# Editing a nanobody against a cytidyltransferase-like domain-containing protein

Target, a cytidyltransferase-like domain-containing protein: MKTVFVNGTFDILHPGHIELFRVARSLGDRVIVATDSDVKIKKDKGQTKPINDLCYRISMLESIKYIDAVHYFNDRKGLEDLIRVYTPDILLLGNDWENGDVVGKDIVKDVRFLPRVGDYSSSSIIKKILINNLD

Starting nanobody, numbered sequentially along the chain: QVQLVESGGGLVQAGGSLRLSCAASGRTSSIYLMGWFRQAPGKEREFVAVVKLSSGSTDYAHSVKGRFTISRDNAKNTVYLQMNSLKPEDTAVYYCAVYRLGEGESSKIYWGQGTQVTVSS

Co-folded model of the target and the binder:
């Protein structure tokens, strides 16, 4: 019985996110997802983000069949504390984080990175919407 | 600055029931999660159950799902763990934990001192 922990902003959900959660479910029988608060996203990405507020994002995530619980965090310490609460066996992240600062790396022994699925991203969706409405 | 008082532990025969309580006092205004953890001798602490205080949503470890029920009394900042169909492998010290998290605030985890549960075969 393994617990898998995944974190991210998950602002505009796309198939890459769903694959991440599907892989998490394949690795363990409990999947815990944590998402950044609106305040943290604004600090990290600027005042125009997130597109979808925290309540929206939690509601969307809680509807995904691969996920057992959804939480949020305001900062690095909050994310570390959630990881300590759940004591997960695996941290699963997107491949973009493989060389970055992974929160919880010192707490959880098994850290895994999922290869990118296609060219999906929240940013690419926003760009497509803007471009498609300019012509 | 959150104090936790656990109670309800004890000795019980296999198949029996116990009900644990945890009352939080002090700075309780931003409590996000309350829950229970346990630690058997020579083992690491493990997650048992949590409840999100805003929504009442619950989550359980697989090993206790269907046997244990977490519930809350928001007026008293108290959570309960109803433990039914107890097995010897449920023997452990049970800890209450509180995770405080307000909008824009740094988080803090508070732990109780623990209460012993012993299930005899």
């Amino acid at each position: 019985m393994k617990t898998v922990f995944v974190n991210g902003t998950f602002d505009i959900l796309h198939p890459g996110h769903i694959e991440l959660f599907r892989v998490a479910r394949s690795l363990g029988d409990r999947v815990i997802v944590a998402t950044d608060s609106d305040v943290k996203i604004k600090k990290d990405k600027g005042q125009t983000k997130p597109i979808n507020d925290l309540c929206y994002r939690i509601s969307m995530l809680e509807s995904i069949k691969y996920i057992d619980a959804v939480h949020y965090f305001n900062d690095r310490k909050g994310l570390e504390d959630l990881i300590r609460v759940y004591t997960p066996d695996i941290l699963l992240l997107g491949n973009d984080w493989e060389n970055g600062d992974v929160v919880g790396k010192d707490i959880v022994k098994d850290v895994r990175f999922l290869p990118r699925v296609g060219d999906y991203s929240s940013s690419s969706i926003i760009k497509k919407i803007l471009i498609n409405n300019l012509d | 600055q959150v104090q936790l008082v656990e109670s309800g532990g004890g000795l019980v025969q296999a198949g029996g029931s116990l009900r644990l309580s945890c009352a939080a006092s002090g700075r309780t205004s931003s409590i996000y999660l309350m829950g229970w953890f346990r630690q058997a001798p020579g083992k690491e602490r493990e997650f048992v159950a949590v409840v999100k205080l805003s929504s009442g949503s619950t989550d359980y470890a697989h090993s206790v799902k269907g046997r244990f029920t977490i519930s809350r009394d928001n007026a008293k900042n108290t959570v309960y763990l109803q433990m039914n169909s107890l097995k010897p492998e449920d023997t452990a010290v049970y800890y209450c934990a509180v995770y405080r998290l307000g909008e824009g605030e740094s988080s803090k985890i508070y732990w109780g001192q623990g209460t012993q549960v012993t299930v005899s075969s």

Every structure and binding outcome here was computed, with no laboratory measurement behind it.

## Step 1: I109T

The binder's I109, in CDR3, rested against D81 and V85 on a target helix. With threonine there, predicted affinity fell sharply, and the starting design remained the parent, the best design so far.

The variant could not be placed reliably on the target. Threonine is branched like isoleucine but smaller and polar, so it probably covered the hydrophobic V85 poorly.

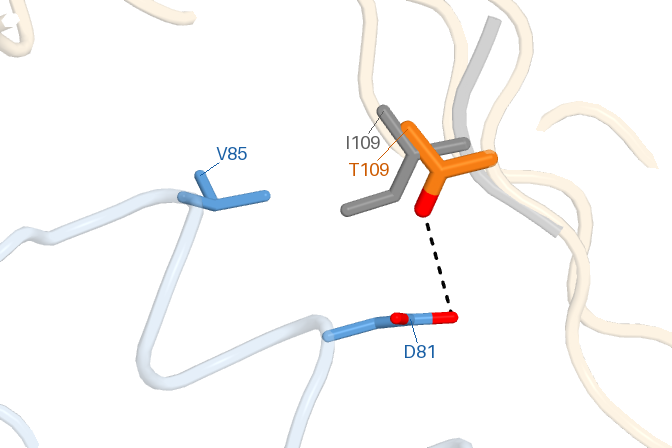
I109T beside target D81 and V85, with the old side chain gray, the new one orange and target residues blue. Each close-up shows one of several predicted models, with close polar atoms joined by dashes; the description keeps to bonds found in a majority of the models.

## Step 2: Y99I + I109L

In CDR3, Y99 hydrogen-bonded to the backbone of target G78 and leaned on D81 and L82, while I109 touched D81 and V85. The double edit ranked better and became the parent.

I99 gave up the hydrogen bond but reached V85 as well as D81 and L82, and L109 lay against D81 and R84. Elsewhere, the binder's F47 gained a backbone hydrogen bond to target T87, and its K52 met target H71. The aliphatic pair may have fitted the helix more closely, though neither edit was tested alone.

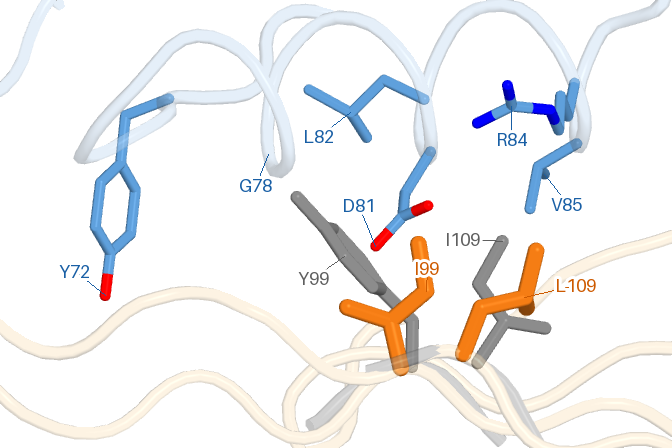
Y99I + I109L with target G78, D81, L82, R84 and V85.

## Step 3: L109K

The parent's L109 lay against target D81 and R84. Lysine in its place ranked far worse and was discarded.

K109 still touched D81, but it brought a positive charge close to R84. Repulsion, along with the loss of leucine's branched hydrophobic surface, likely outweighed any attraction to the aspartate.

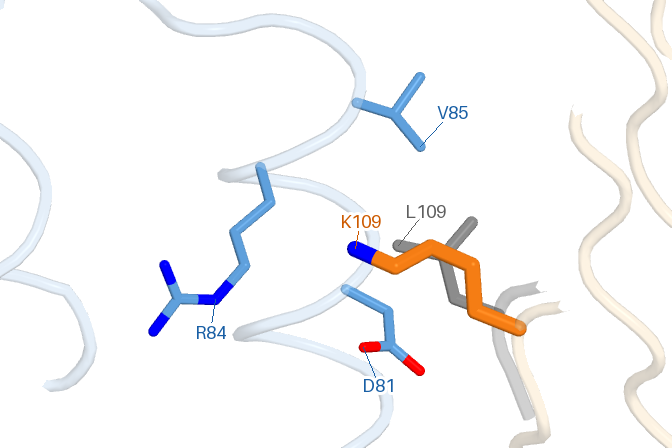
L109K near target D81, R84 and V85.

## Step 4: Y32S + D59S + G104T

Y32, in CDR1, hydrogen-bonded to target H71 and sat against H71 and Y72 on a strand. D59, in CDR2, formed a salt bridge with target R30 and a hydrogen bond with Y86, while G104, in CDR3, only grazed N74. Predicted affinity dropped steeply, so the parent stayed.

No dependable binding arrangement emerged. Serine offers neither tyrosine's ring nor aspartate's charge, and threonine restricts a loop more than glycine does. Any of these could have contributed.

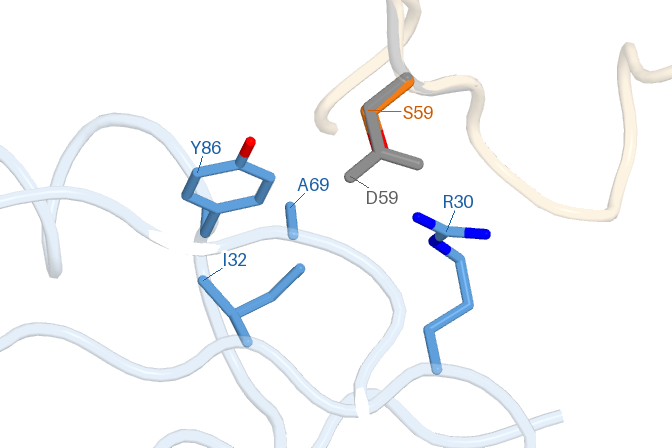
D59S near target R30, I32, A69 and Y86, with the variant laid onto the parent's pose.

## Step 5: K52Y

K52, in CDR2, made a salt bridge with target E62, hydrogen-bonded to the backbone of V70 and touched H71. The tyrosine variant ranked far below the parent and was dropped.

Its position on the target was uncertain. Lysine's flexible, positively charged side chain can serve both a carboxylate and a backbone carbonyl, which a rigid, neutral ring probably could not.

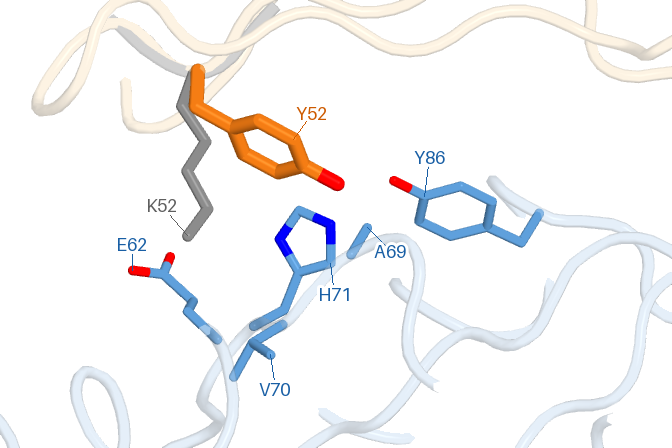
K52Y near target E62, V70 and H71, with the variant laid onto the parent's pose.

## Step 6: S107R

S107, in CDR3, hydrogen-bonded to target D81 and, through its backbone, to K77. Arginine brought a large fall in predicted affinity and was not kept.

The complex could not be modelled with confidence. Although arginine might have paired with D81, it was probably too bulky for a position so close to the helix, and its charge may have been unwelcome near K77.

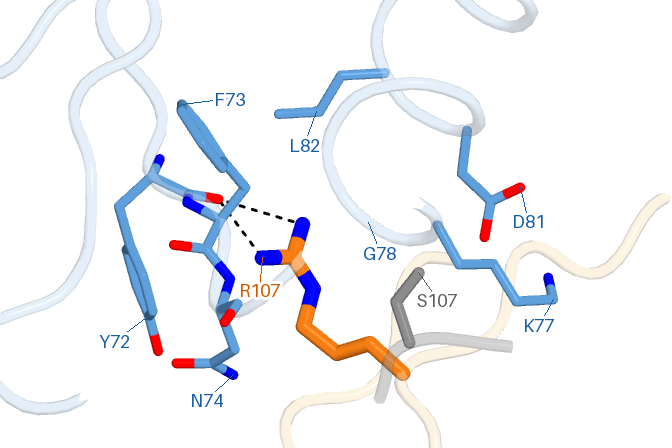
S107R among target N74, K77, G78 and D81.

## Step 7: L53W + G102P + K108G

L53, in CDR2, had no consistent contact with the target. In CDR3, the backbone of G102 hydrogen-bonded to target N74, and K108 brushed K77 and D81. Predicted affinity rose, and all three edits were carried forward.

The contacts did not explain the gain. W53 found no steady partner, P102 and G108 made only marginal contact, and the backbone hydrogen bonds from binder G102 and E105 to N74, and from F47 to T87, disappeared. Proline may have stiffened the loop, or removing lysine may have eased repulsion from K77, but no edit was isolated.

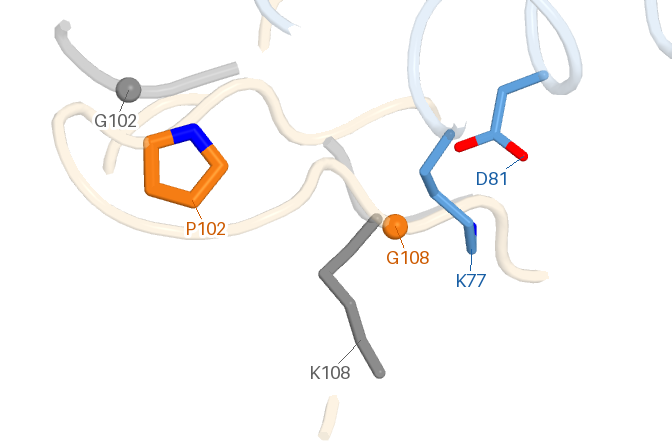
K108G and G102P, shown with target K77 and D81.

## Step 8: S106H + G108L + L109Y

Within CDR3, S106 hydrogen-bonded to target D75, G108 skimmed K77 and D81, and L109 touched D81 and R84. This combination ranked worse, leaving the parent in place.

H106 kept the bond to D75 and also rested against it, L108 remained peripheral, and Y109 touched D81 and V85 instead of R84. The binder's F47 regained its bond to T87, but its framework residue F37 lost contact with V85. The larger side chains may have shifted the nanobody on the helix, though which one mattered was unclear.

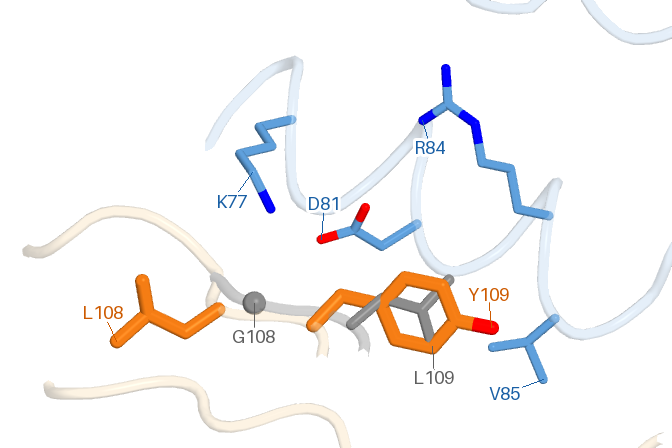
L109Y and G108L beside target K77, D81, R84 and V85.

## Step 9: Y32D + K52Y

The binder's Y32 held target H71 and Y72, while its K52 engaged E62, V70 and H71. Replacing both ranked far worse, and neither edit was retained.

No trustworthy complex was predicted. K52Y alone had caused a similar fall in step 5, so this result said little about aspartate at position 32.

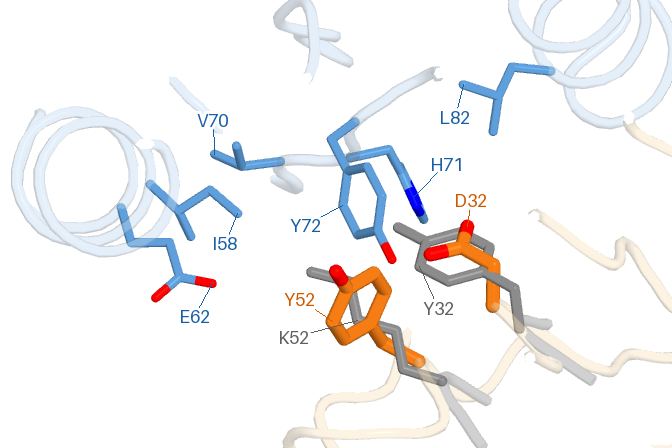
K52Y and Y32D around target E62, V70, H71 and Y72.

## Step 10: Y32Q + S107Y

Y32 lay against target H71 and Y72 and hydrogen-bonded to H71. S107 bonded to D81 and the backbone of G78, and through its own backbone to K77. Predicted affinity fell a long way, and the parent was unchanged.

The variant had no well-defined placement. Glutamine can form hydrogen bonds but lacks a ring to set against the strand, and tyrosine at 107 may have crowded the helix, as suspected for arginine. The two effects could not be separated.

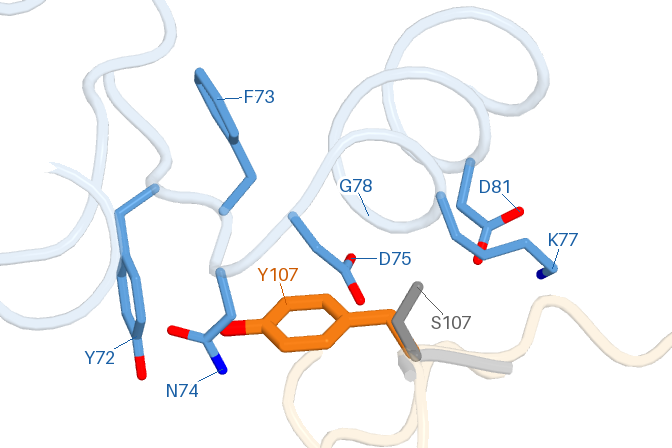
S107Y near target N74, D75, K77, G78 and D81, with the variant laid onto the parent's pose.

## Step 11: L101Q

L101, in CDR3, rested on target Y72, near where the strand gives way to a loop. Glutamine ranked better, and this variant became the parent.

Q101 hydrogen-bonded to the backbones of Y72 and N74, and its own backbone also bonded to N74. The binder's Y32 gained a bond to the Y72 backbone, while S106 lost its bond to D75 and S107 traded its backbone bond to K77 for packing contact. The amide likely satisfied exposed backbone groups that leucine could only cover.

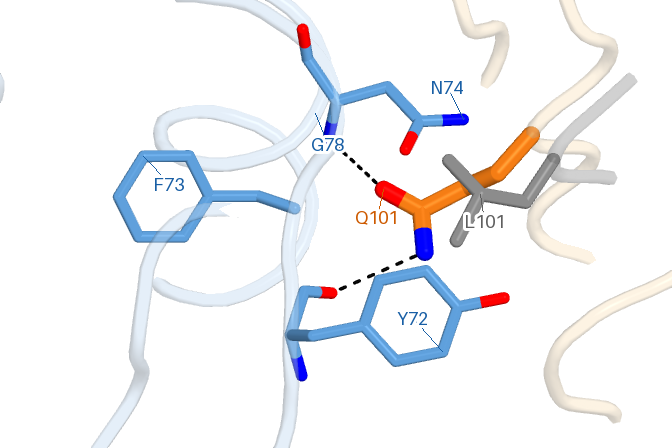
L101Q beside target Y72, F73 and N74.

## Step 12: G108Q

The binder's G108 was only just in contact with target K77 and D81. With glutamine, predicted affinity held about level, and the parent kept its glycine.

Q108 was equally peripheral. Its neighbor S107 switched hydrogen bonds from D75 to K77 and D81, and the backbone of Q101 lost its bond to N74. These changes may have roughly cancelled, with the side chain at 108 contributing little.

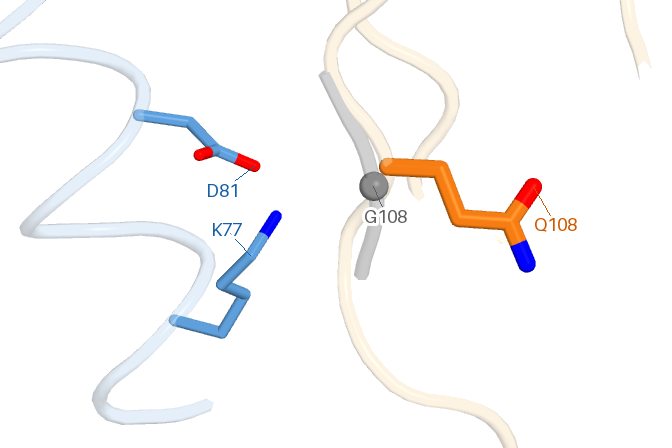
G108Q near target K77 and D81.

## Step 13: Q101V

The binder's Q101 was hydrogen-bonded to the backbones of target Y72 and N74. Valine lowered predicted affinity, so glutamine stayed.

V101 touched both residues without bonding to them. The binder's Y32 lost its bond to the Y72 backbone, although S107 recovered its backbone bond to K77. Together with the leucine comparison, this suggested that the site rewarded hydrogen bonding over hydrophobic contact.

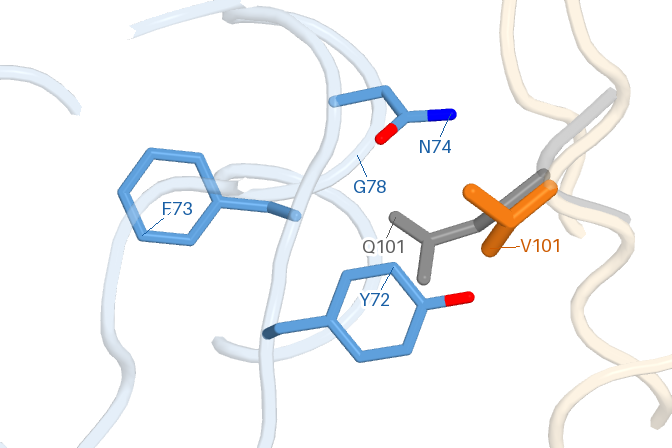
Q101V beside target Y72, F73 and N74.

## Step 14: K52H

The binder's K52 still linked target E62, the V70 backbone and H71. The histidine variant ranked worse and was set aside.

H52 merely grazed H71, and both the salt bridge and the hydrogen bond were gone. Histidine is shorter than lysine and mostly uncharged at neutral pH, so, like tyrosine, it apparently could not deliver a positive charge to E62.

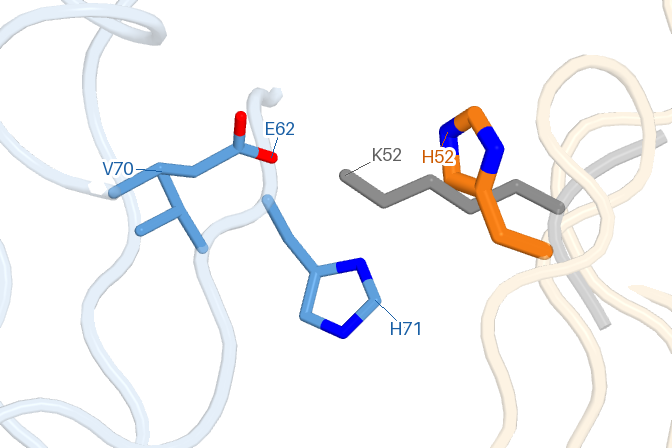
K52H with target E62, V70 and H71.

## Step 15: Y32D + D59A

Y32 lay against target H71 and Y72, hydrogen-bonding to H71 and the Y72 backbone. D59 paired with target R30 and bonded to Y86. Predicted affinity fell heavily, and the parent was retained.

The prediction did not settle on a reliable complex. Losing the aromatic ring, the salt bridge or both could account for this.

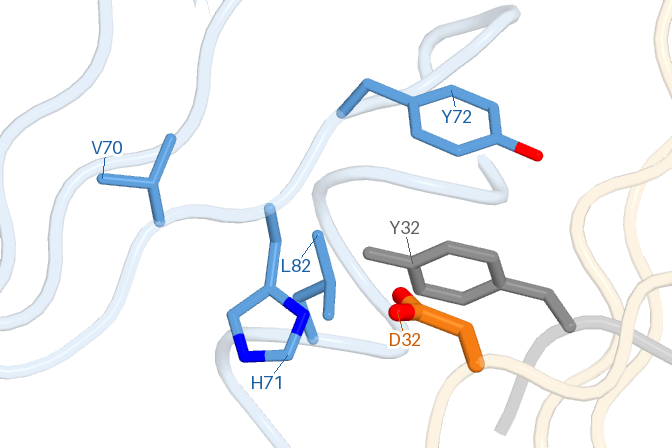
Y32D near target V70, H71, Y72 and L82.

## The final design

The best design came from step 11 and carried L53W + Y99I + L101Q + G102P + K108G + I109L. It ranked far better than the start, and its interface was predicted with confidence.

Final sequence: QVQLVESGGGLVQAGGSLRLSCAASGRTSSIYLMGWFRQAPGKEREFVAVVKWSSGSTDYAHSVKGRFTISRDNAKNTVYLQMNSLKPEDTAVYYCAVIRQPEGESSGLYWGQGTQVTVSS

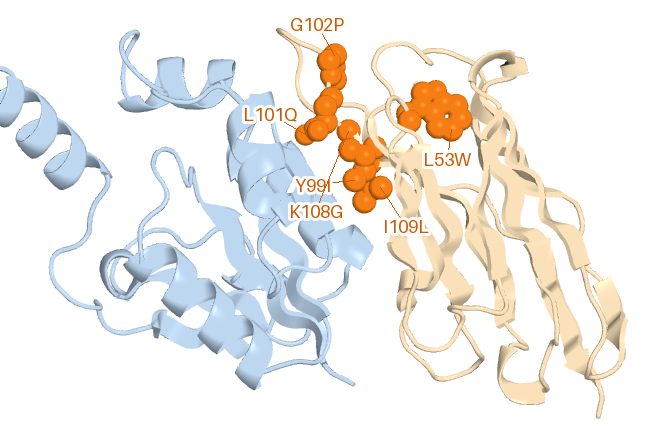
The final complex, with the target pale blue, the binder pale orange and side chains that differ from the start as orange spheres.

## What this target wants from a binder

Against the target helix bearing D81, L82, R84 and V85, the predictions favored branched aliphatic side chains, with isoleucine at binder position 99 and leucine at 109, supported by framework F37 and F47 at target V85 and Y86. They argued against a small polar residue or a positive charge at 109.

Along the target strand and the loop after it, they favored polar groups able to reach the backbone: glutamine at binder position 101 rather than leucine or valine, and lysine at 52, which also paired with target E62, rather than tyrosine or histidine. Binder position 107 appeared to need a small hydrogen-bonding residue such as serine and to exclude bulky ones, whereas 108 accepted glycine or glutamine.

The predictions also favored keeping the binder's aromatic Y32 against target H71 and Y72, and its acidic D59 opposite R30. That evidence was less direct, because every variant that replaced either carried other edits too.